# Designing a nanobody against a bacterial heme-binding protein

The target is a heme-binding protein from Pseudomonadota, possibly a single domain of the full protein.

Target sequence: MTISVVDDGGHLLGMVRLDGAAPISAHISPAKAHTAALGQRESKGYEDTINQGRTAFLSVPSLEGMLEGGVPIVVDGQVVGAVGVSGVKSSEDVEIARAGIAALQA

The site combines strands bearing hydrophobic residues (V5, L13, I73, V75, V80, V83) with a helix carrying G100 and L104. Its polar residues include D7 and Q78 on strands and D8 and D76 in loops. The binder is a 120-residue nanobody with three binding loops, CDR1 to CDR3.

Starting sequence: QVQLVESGGGLVQAGGSLRLSCAASGSVSNIVLMGWYRQAPGKQREVVATSTNSGYTMYADSVKGRFTISRDNDKNTVDLQMNNLKPEDTADYYCRAFQLKGYLYFESYWGQGTQVTVSS

Folding the sequences together gives this model.
Amino acid sequence: MTISVVDDGGHLLGMVRLDGAAPISAHISPAKAHTAALGQRESKGYEDTINQGRTAFLSVPSLEGMLEGGVPIVVDGQVVGAVGVSGVKSSEDVEIARAGIAALQA
Amino acid sequence: QVQLVESGGGLVQAGGSLRLSCAASGSVSNIVLMGWYRQAPGKQREVVATSTNSGYTMYADSVKGRFTISRDNDKNTVDLQMNNLKPEDTADYYCRAFQLKGYLYFESYWGQGTQVTVSS
Repeated sequence: MTISVVDDGGHLLGMVRLDGAAPISAHISPAKAHTAALGQRESKGYEDTINQGRTAFLSVPSLEGMLEGGVPIVVDGQVVGAVGVSGVKSSEDVEIARAGIAALQA
Repeated sequence: QVQLVESGGGLVQAGGSLRLSCAASGSVSNIVLMGWYRQAPGKQREVVATSTNSGYTMYADSVKGRFTISRDNDKNTVDLQMNNLKPEDTADYYCRAFQLKGYLYFESYWGQGTQVTVSS
């Protein structure tokens, strides 16, 4: 799997690609993080909106990775960045992102 | 390690102005948030203003319109311009920085504080 961290503008701060991660995960992971940072919400919300029929969201420029697996990093009520995870089931990608964020805040 | 050094505190009459400055030094890459916090006597420390890496700012309601935060990412500084000061602004003011170390490891750093006293 691949794990990416971006700032609140969606700019990559760091990436970890684990051994055996599919090459596409290194593109999907930062895209999910970018979407979560700019949207200031979990990227799953956009996936759900599109899947429920609002396909006009596919036309939004500069938002890619509207897929479950991106989670904002929140400090004092303010989004300061986001984590994106790709390479396992999308619900597990979110669990990994949340666990990482919880460890940062402990 | 990041070190934060505050300056600019002091005594000022109500209605006056002060400018606080904070400089970060040491290993200063990937500071994703800098901000000013304050603690008045007998109260908990509270956020005053913050600035993200992209320059998005937030202010406590009690200071909106009077205080302006500015951040220079190249110099790793954050300043707080405080105008129309009121006695209730009297507090110790602290600079804080959040830094990403490693891919998911954040550290929080605090300055030693600078006292602001606003006389009536």

Numbering is sequential along each chain, not an antibody scheme, and mutations always refer to the binder. Every structure and every mutation's effect here is computed, not measured.

## 1. How does Y56E+F106Y fare?

It scores below the starting design, which is kept. In CDR3, F106 rests against target I73 and L104. Tyrosine adds a hydrogen bond to the backbone of target L104 but leaves I73, while binder L100 and L104 lose target V5. In CDR2, E56 gains a backbone bond to target Q78. The new bonds may not repay the lost hydrophobic packing.

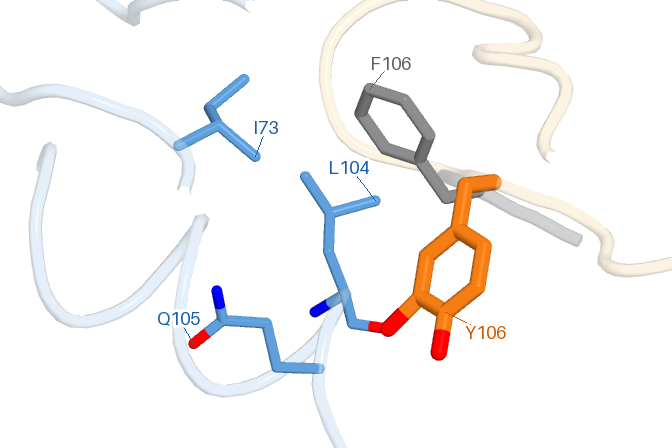
F106Y beside target I73, L104 and Q105, with the old side chain gray, the new one orange and target residues blue. The close-ups each come from a single predicted structure, whose polar contacts are dashed; only those that persist from model to model count as bonds in the text.

## 2. What does N53Y+L104F do?

This candidate also scores below the start. CDR2's N53 hydrogen-bonds to target D7, which tyrosine only grazes. Binder L104, in CDR3, nestles against target I3, V5 and V83, whereas phenylalanine keeps only I3. A flat ring may fit here less well than branched leucine, though either mutation could be responsible.

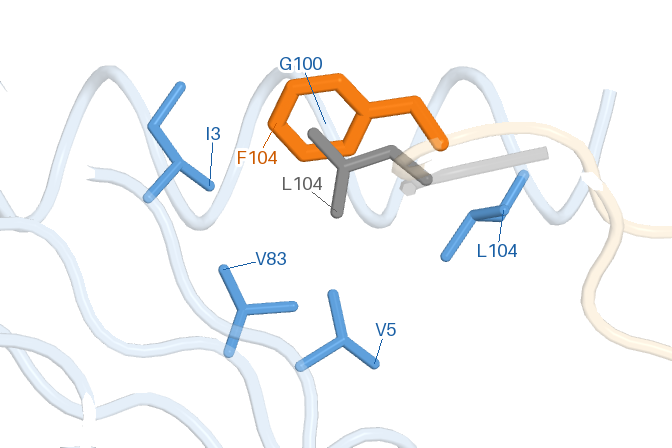
L104F with target I3, V5, V83, G100 and L104.

## 3. What about S54N+F106I?

The pair scores below the start. N54 in CDR2 retains serine's bonds to target D8 and adds one to D7. However, I106 gives up target I73, and binder L104 slips off target V5. Again, extra hydrogen bonding accompanies poorer CDR3 packing.

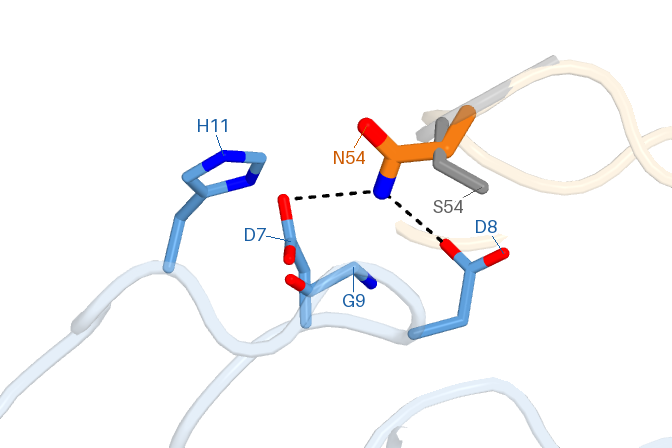
S54N near target D7, D8, G9 and H11.

## 4. Where does V32T+S54P+Y103H land?

It scores far below the start, with no reliable binding pose predicted. Originally, V32 in CDR1 touches target V80, Y103 in CDR3 touches V16, and S54 bonds to D8. Proline has neither serine's hydroxyl nor a backbone NH to donate, and the other mutations make hydrophobic contacts more polar. Any could contribute.

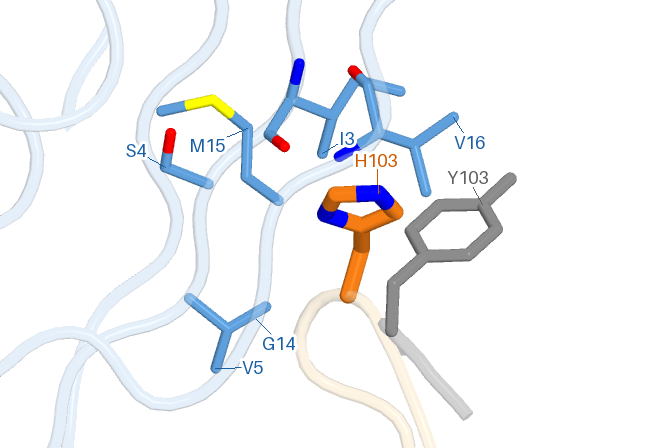
Y103H laid onto the earlier design's pose, near target V5, G14, M15 and V16.

## 5. How does T50I+L104I compare?

The candidate scores far below the start, and its placement on the target is uncertain. Isoleucine lacks the hydroxyl that lets CDR2's T50 bond to target Q78. At binder position 104, it branches closer to the backbone than leucine, possibly spoiling the fit against target V5 and V83.

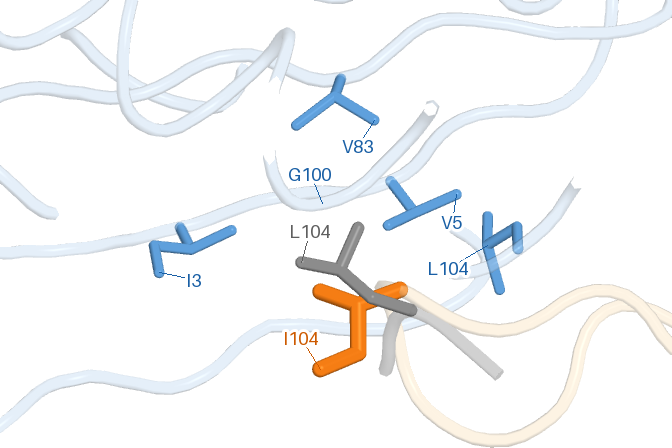
L104I superimposed on the earlier pose, with target I3, V5 and V83.

## 6. What happens with L33W+R96I+L104G?

It scores far below the start and finds no convincing pose. Tryptophan may crowd the spot where CDR1's L33 meets target V75 and V80. In CDR3, isoleucine cannot make R96's salt bridge to target D76, and glycine removes the side chain that lies against target V5 and V83.

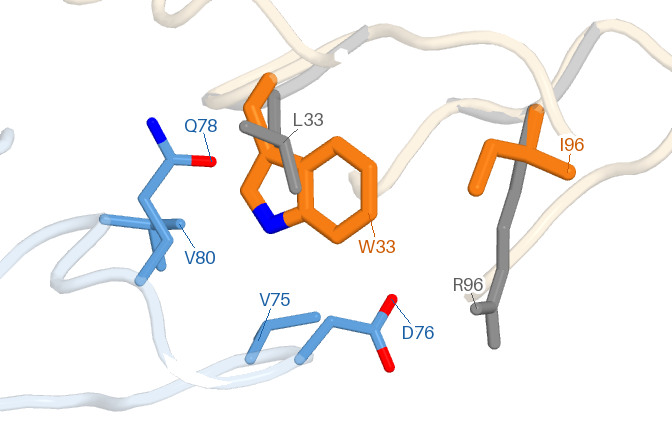
L33W and R96I overlaid on the earlier pose, near target V75, D76, Q78 and V80.

## 7. What comes of M58G+F98Y+E107N?

This combination scores above the start and becomes the best design so far. In CDR3, Y98 keeps phenylalanine's packing on target V75 and adds a hydrogen bond to D76, a natural match for a ring with a polar tip. G58 largely withdraws from target Q78, while neighboring T57 gains a backbone bond to it. Position 107 makes no steady contact either way.

The gain comes despite losing R96's salt bridge and CDR3 contacts with target I73 and V83. Tyrosine is a plausible contributor but is not tested alone.

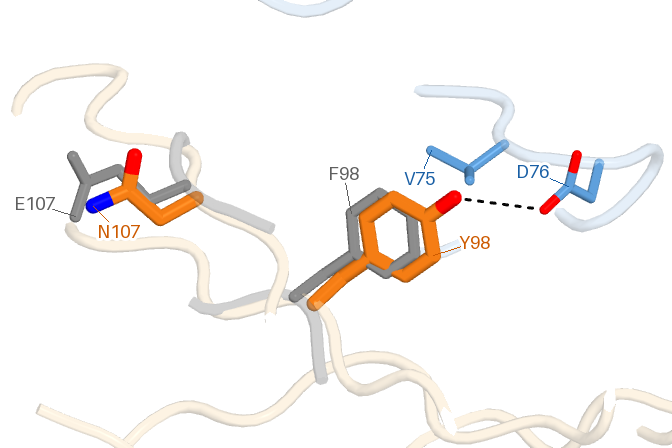
F98Y and E107N, with target V75 and D76.

## 8. How does T50A+G58Y do?

It scores far below the best design so far. Alanine drops T50's bond to target Q78. Y58 does lean on Q78, but binder T52 and T57 lose their contacts with it. One bulky contact seems a poor substitute for this CDR2 network.

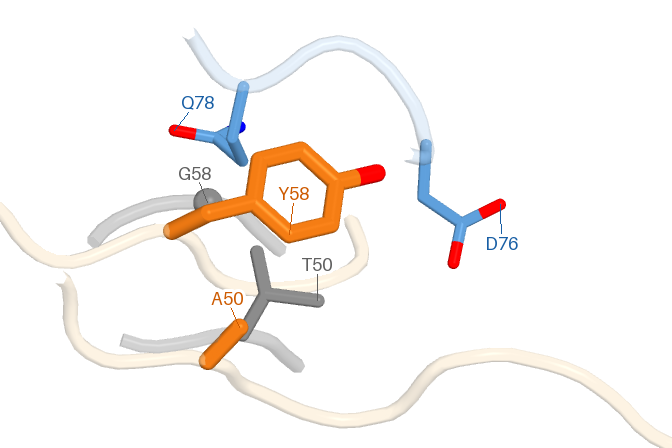
T50A and G58Y near target D76 and Q78.

## 9. What follows from T50Y+S54R+F106D?

These mutations score far below the best design so far, leaving no dependable pose. Large side chains replace the small ones bonding to target Q78 and D8, and may not fit even though arginine complements aspartate's charge. D106 brings a charge where phenylalanine lay against target V75 and L104.

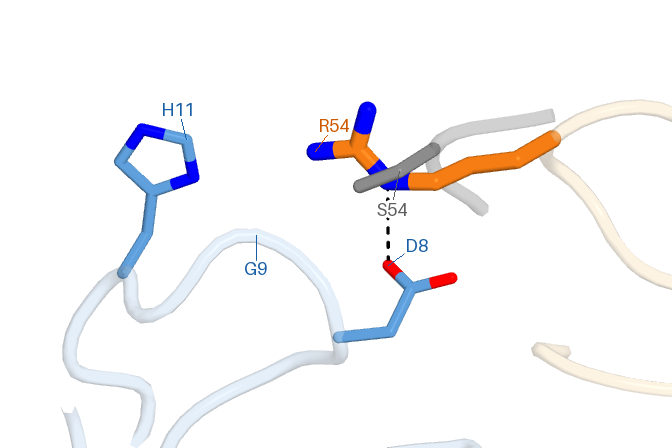
S54R with target D8, G9 and H11.

## 10. What about T52L+S54N+G102S+Y105F?

The candidate scores far below the best design so far and cannot be placed with confidence. Leucine cannot reproduce the side-chain bond from CDR2's T52 to target D8, and S54, another partner of D8, changes too. CDR3 positions 102 and 105 scarcely meet the target, so contacts say little about their role.

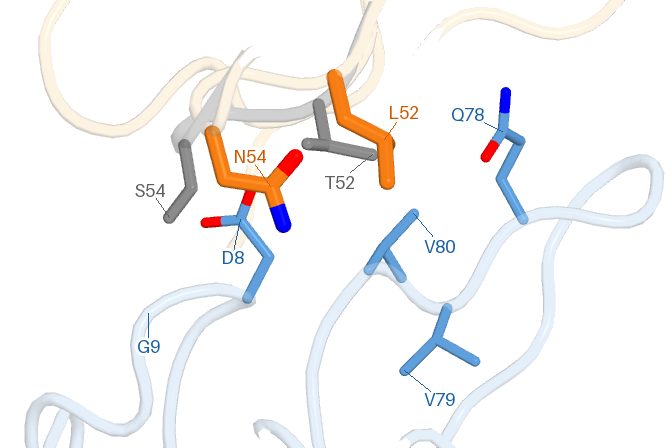
T52L and S54N near target D8, G9 and Q78.

## 11. How does S54G+L100G+G102T fare?

It scores far below the best design so far, without a settled pose. The glycines remove S54's hydroxyl beside target D8 and the binder L100 side chain that spans target V5, L13 and I73. Replacing G102 may also restrict the shape of CDR3.

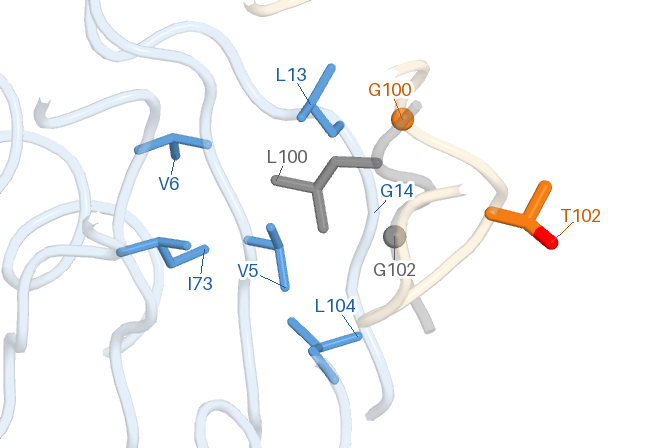
L100G and G102T with target V5, L13, G14 and I73.

## 12. Where does V32A+T52L+S54D+G102H stand?

This set scores far below the best design so far, and its pose is unresolved. D54 could repel target D8 just as L52 removes a hydrogen-bond donor. Alanine shortens the side chain facing target V80, and histidine adds bulk to CDR3. Their effects cannot be separated.

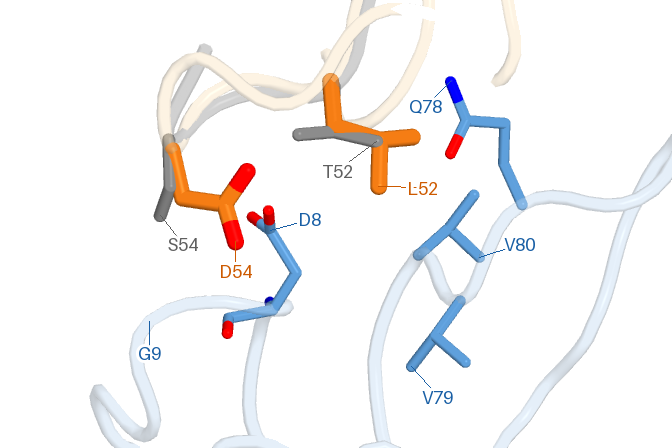
T52L and S54D placed on the earlier pose, near target D8, G9 and Q78.

## 13. What does T52R+T57P+K101R+F106L do?

It scores above the best design so far and takes its place. R52 gives up target D8 but stays against Q78 and reaches the backbone of V79. Binder G55 gains a backbone bond to D8, although N53 and S54 lose bonds and P57 loses threonine's link to Q78.

In CDR3, L106 keeps target L104 but leaves V75, binder L104 regains target V83, and position 101 still only brushes target V5. Leucine at 106 may let the loop settle better, but these mixed changes give no clear explanation.

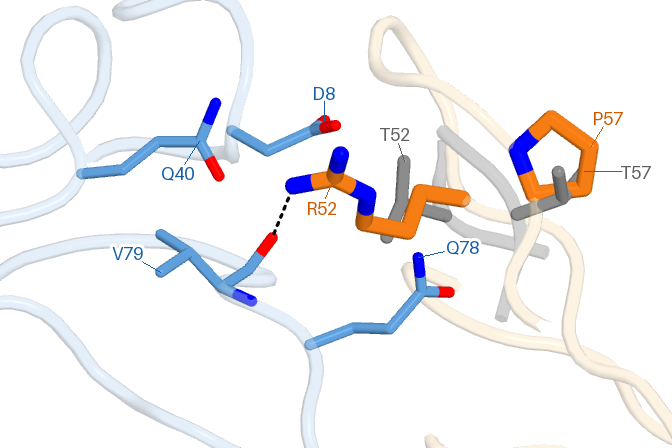
T52R and T57P with target D8, Q40, Q78 and V79.

## 14. How does R52T+R101F compare?

The pair scores above the best design so far and is carried forward. Restoring T52 trades the bond to target V79 for one to D8. Binder N53 and S54 recover bonds to target D7 and D8, G55 loses its bond, and L33 gains contact with target Q78. F101, like arginine, hardly touches target V5. The rebuilt CDR2 network is the likelier explanation, suggesting that R52 was not what helped the previous candidate.

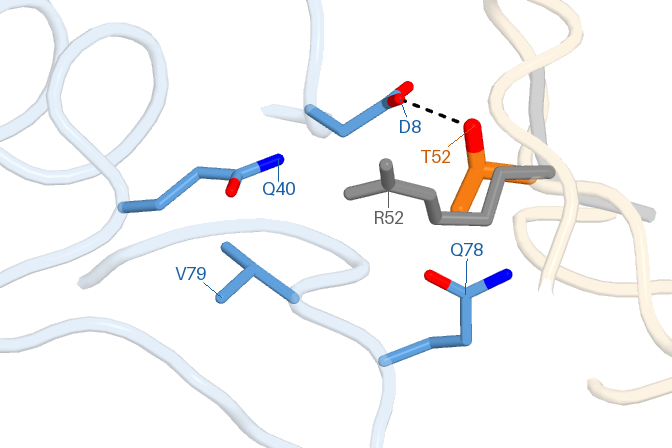
R52T beside target D8, Q40, Q78 and V79.

## 15. What happens with N53S+L100D+L106F?

It scores far below the best design so far. The shorter S53 loses the bond to target D7. D100 abandons target V5 and I73 and only skims L13, as expected for a charge facing hydrophobic side chains. F106 shifts from target L104 to V75 and V80, which evidently does not offset the losses.

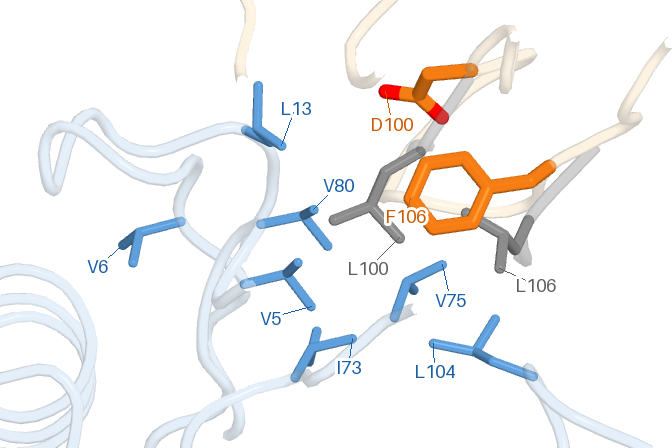
L100D and L106F with target V5, L13, I73, V75, V80 and L104.

## 16. What comes of L33Y+T50L?

This candidate scores far below the best design so far. Y33 bonds to target D76 and keeps V80 but leaves V75 and Q78. Meanwhile binder Y98 loses D76, suggesting that the tyrosines compete. L50 touches target Q78 without bonding to it, and binder Y56's backbone bond to Q78 also disappears.

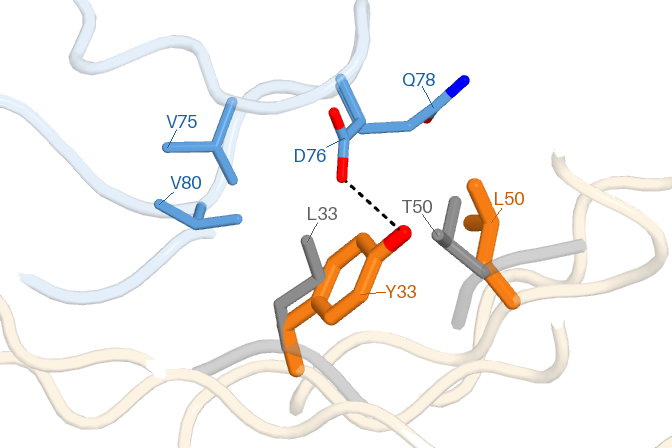
L33Y and T50L near target V75, D76, Q78 and V80.

## 17. How does Y98N+L100V+L104Y do?

The trio scores far below the best design so far. N98 loses target D76 and most contact with V75. The shorter V100 no longer reaches target I73. Y104 touches target I3 and G100 but leaves V5, V83 and L104. R96's salt bridge returns, apparently too little to make up for the lost packing.

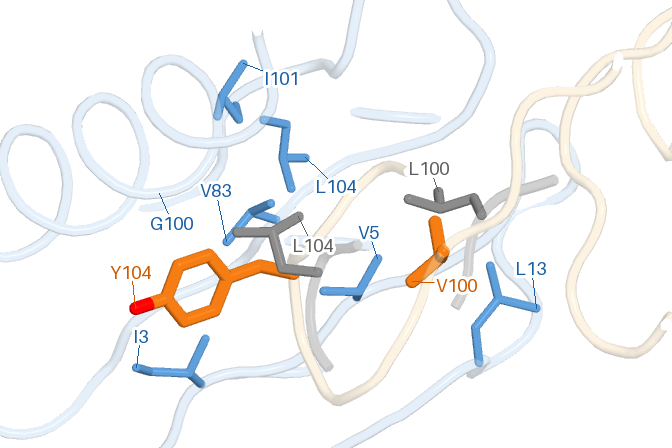
L104Y and L100V with target I3, V5, L13, V83, G100 and L104.

## 18. Where does Y56S+G58Y+Y98Q land?

It scores below the best design so far. S56 preserves the backbone bond to target Q78, and Y58 adds packing there. Q98, however, only grazes target V75 and D76, while binder L33 loses target Q78 and L106 loses target L104. Regaining R96's salt bridge again fails to compensate.

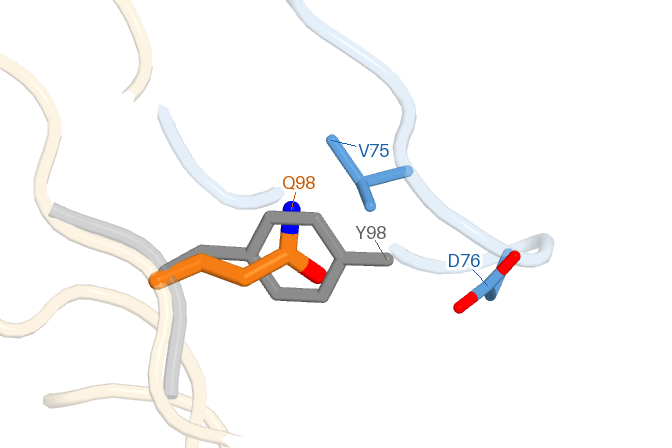
Y98Q beside target V75 and D76.

## The resulting design

Candidate 14 is the overall best, scoring far above the start with a confidently predicted interface. It carries T57P+M58G+F98Y+K101F+F106L+E107N.

Final sequence: QVQLVESGGGLVQAGGSLRLSCAASGSVSNIVLMGWYRQAPGKQREVVATSTNSGYPGYADSVKGRFTISRDNDKNTVDLQMNNLKPEDTADYYCRAYQLFGYLYLNSYWGQGTQVTVSS

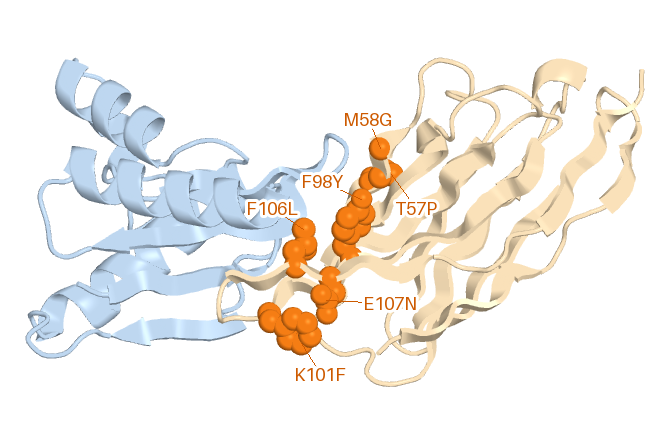
The whole final complex, with the target pale blue, the binder pale orange and side chains that differ from the start as orange spheres.

## What this target wants from a binder

Because mutations always come in groups, these preferences are inferences. On the polar side, the predictions favor compact hydrogen-bonding residues in CDR2: T50 for target Q78, T52 and S54 for D8, and N53 for D7. Binder Y56 adds a backbone bond to Q78. Target D76 is served by framework Y37 and by Y98, whose ring also covers V75. The R96 salt bridge appears dispensable.

On the hydrophobic side, the predictions favor aliphatic side chains. Binder V32 meets target V80, and L33 covers V75 and V80. Binder L100 spans target V5, L13 and I73. Binder L104 fits against target V5, V83, G100 and L104, the last also touched by binder L106.

The predictions argue against replacing T50, S54 or the leucines at 100 and 104, since every candidate that does so scores lower. They also disfavor large rings at 33 and 58, polar residues without a ring at 98, charges facing the hydrophobic patch, and extra hydrogen bonds gained at the cost of packing.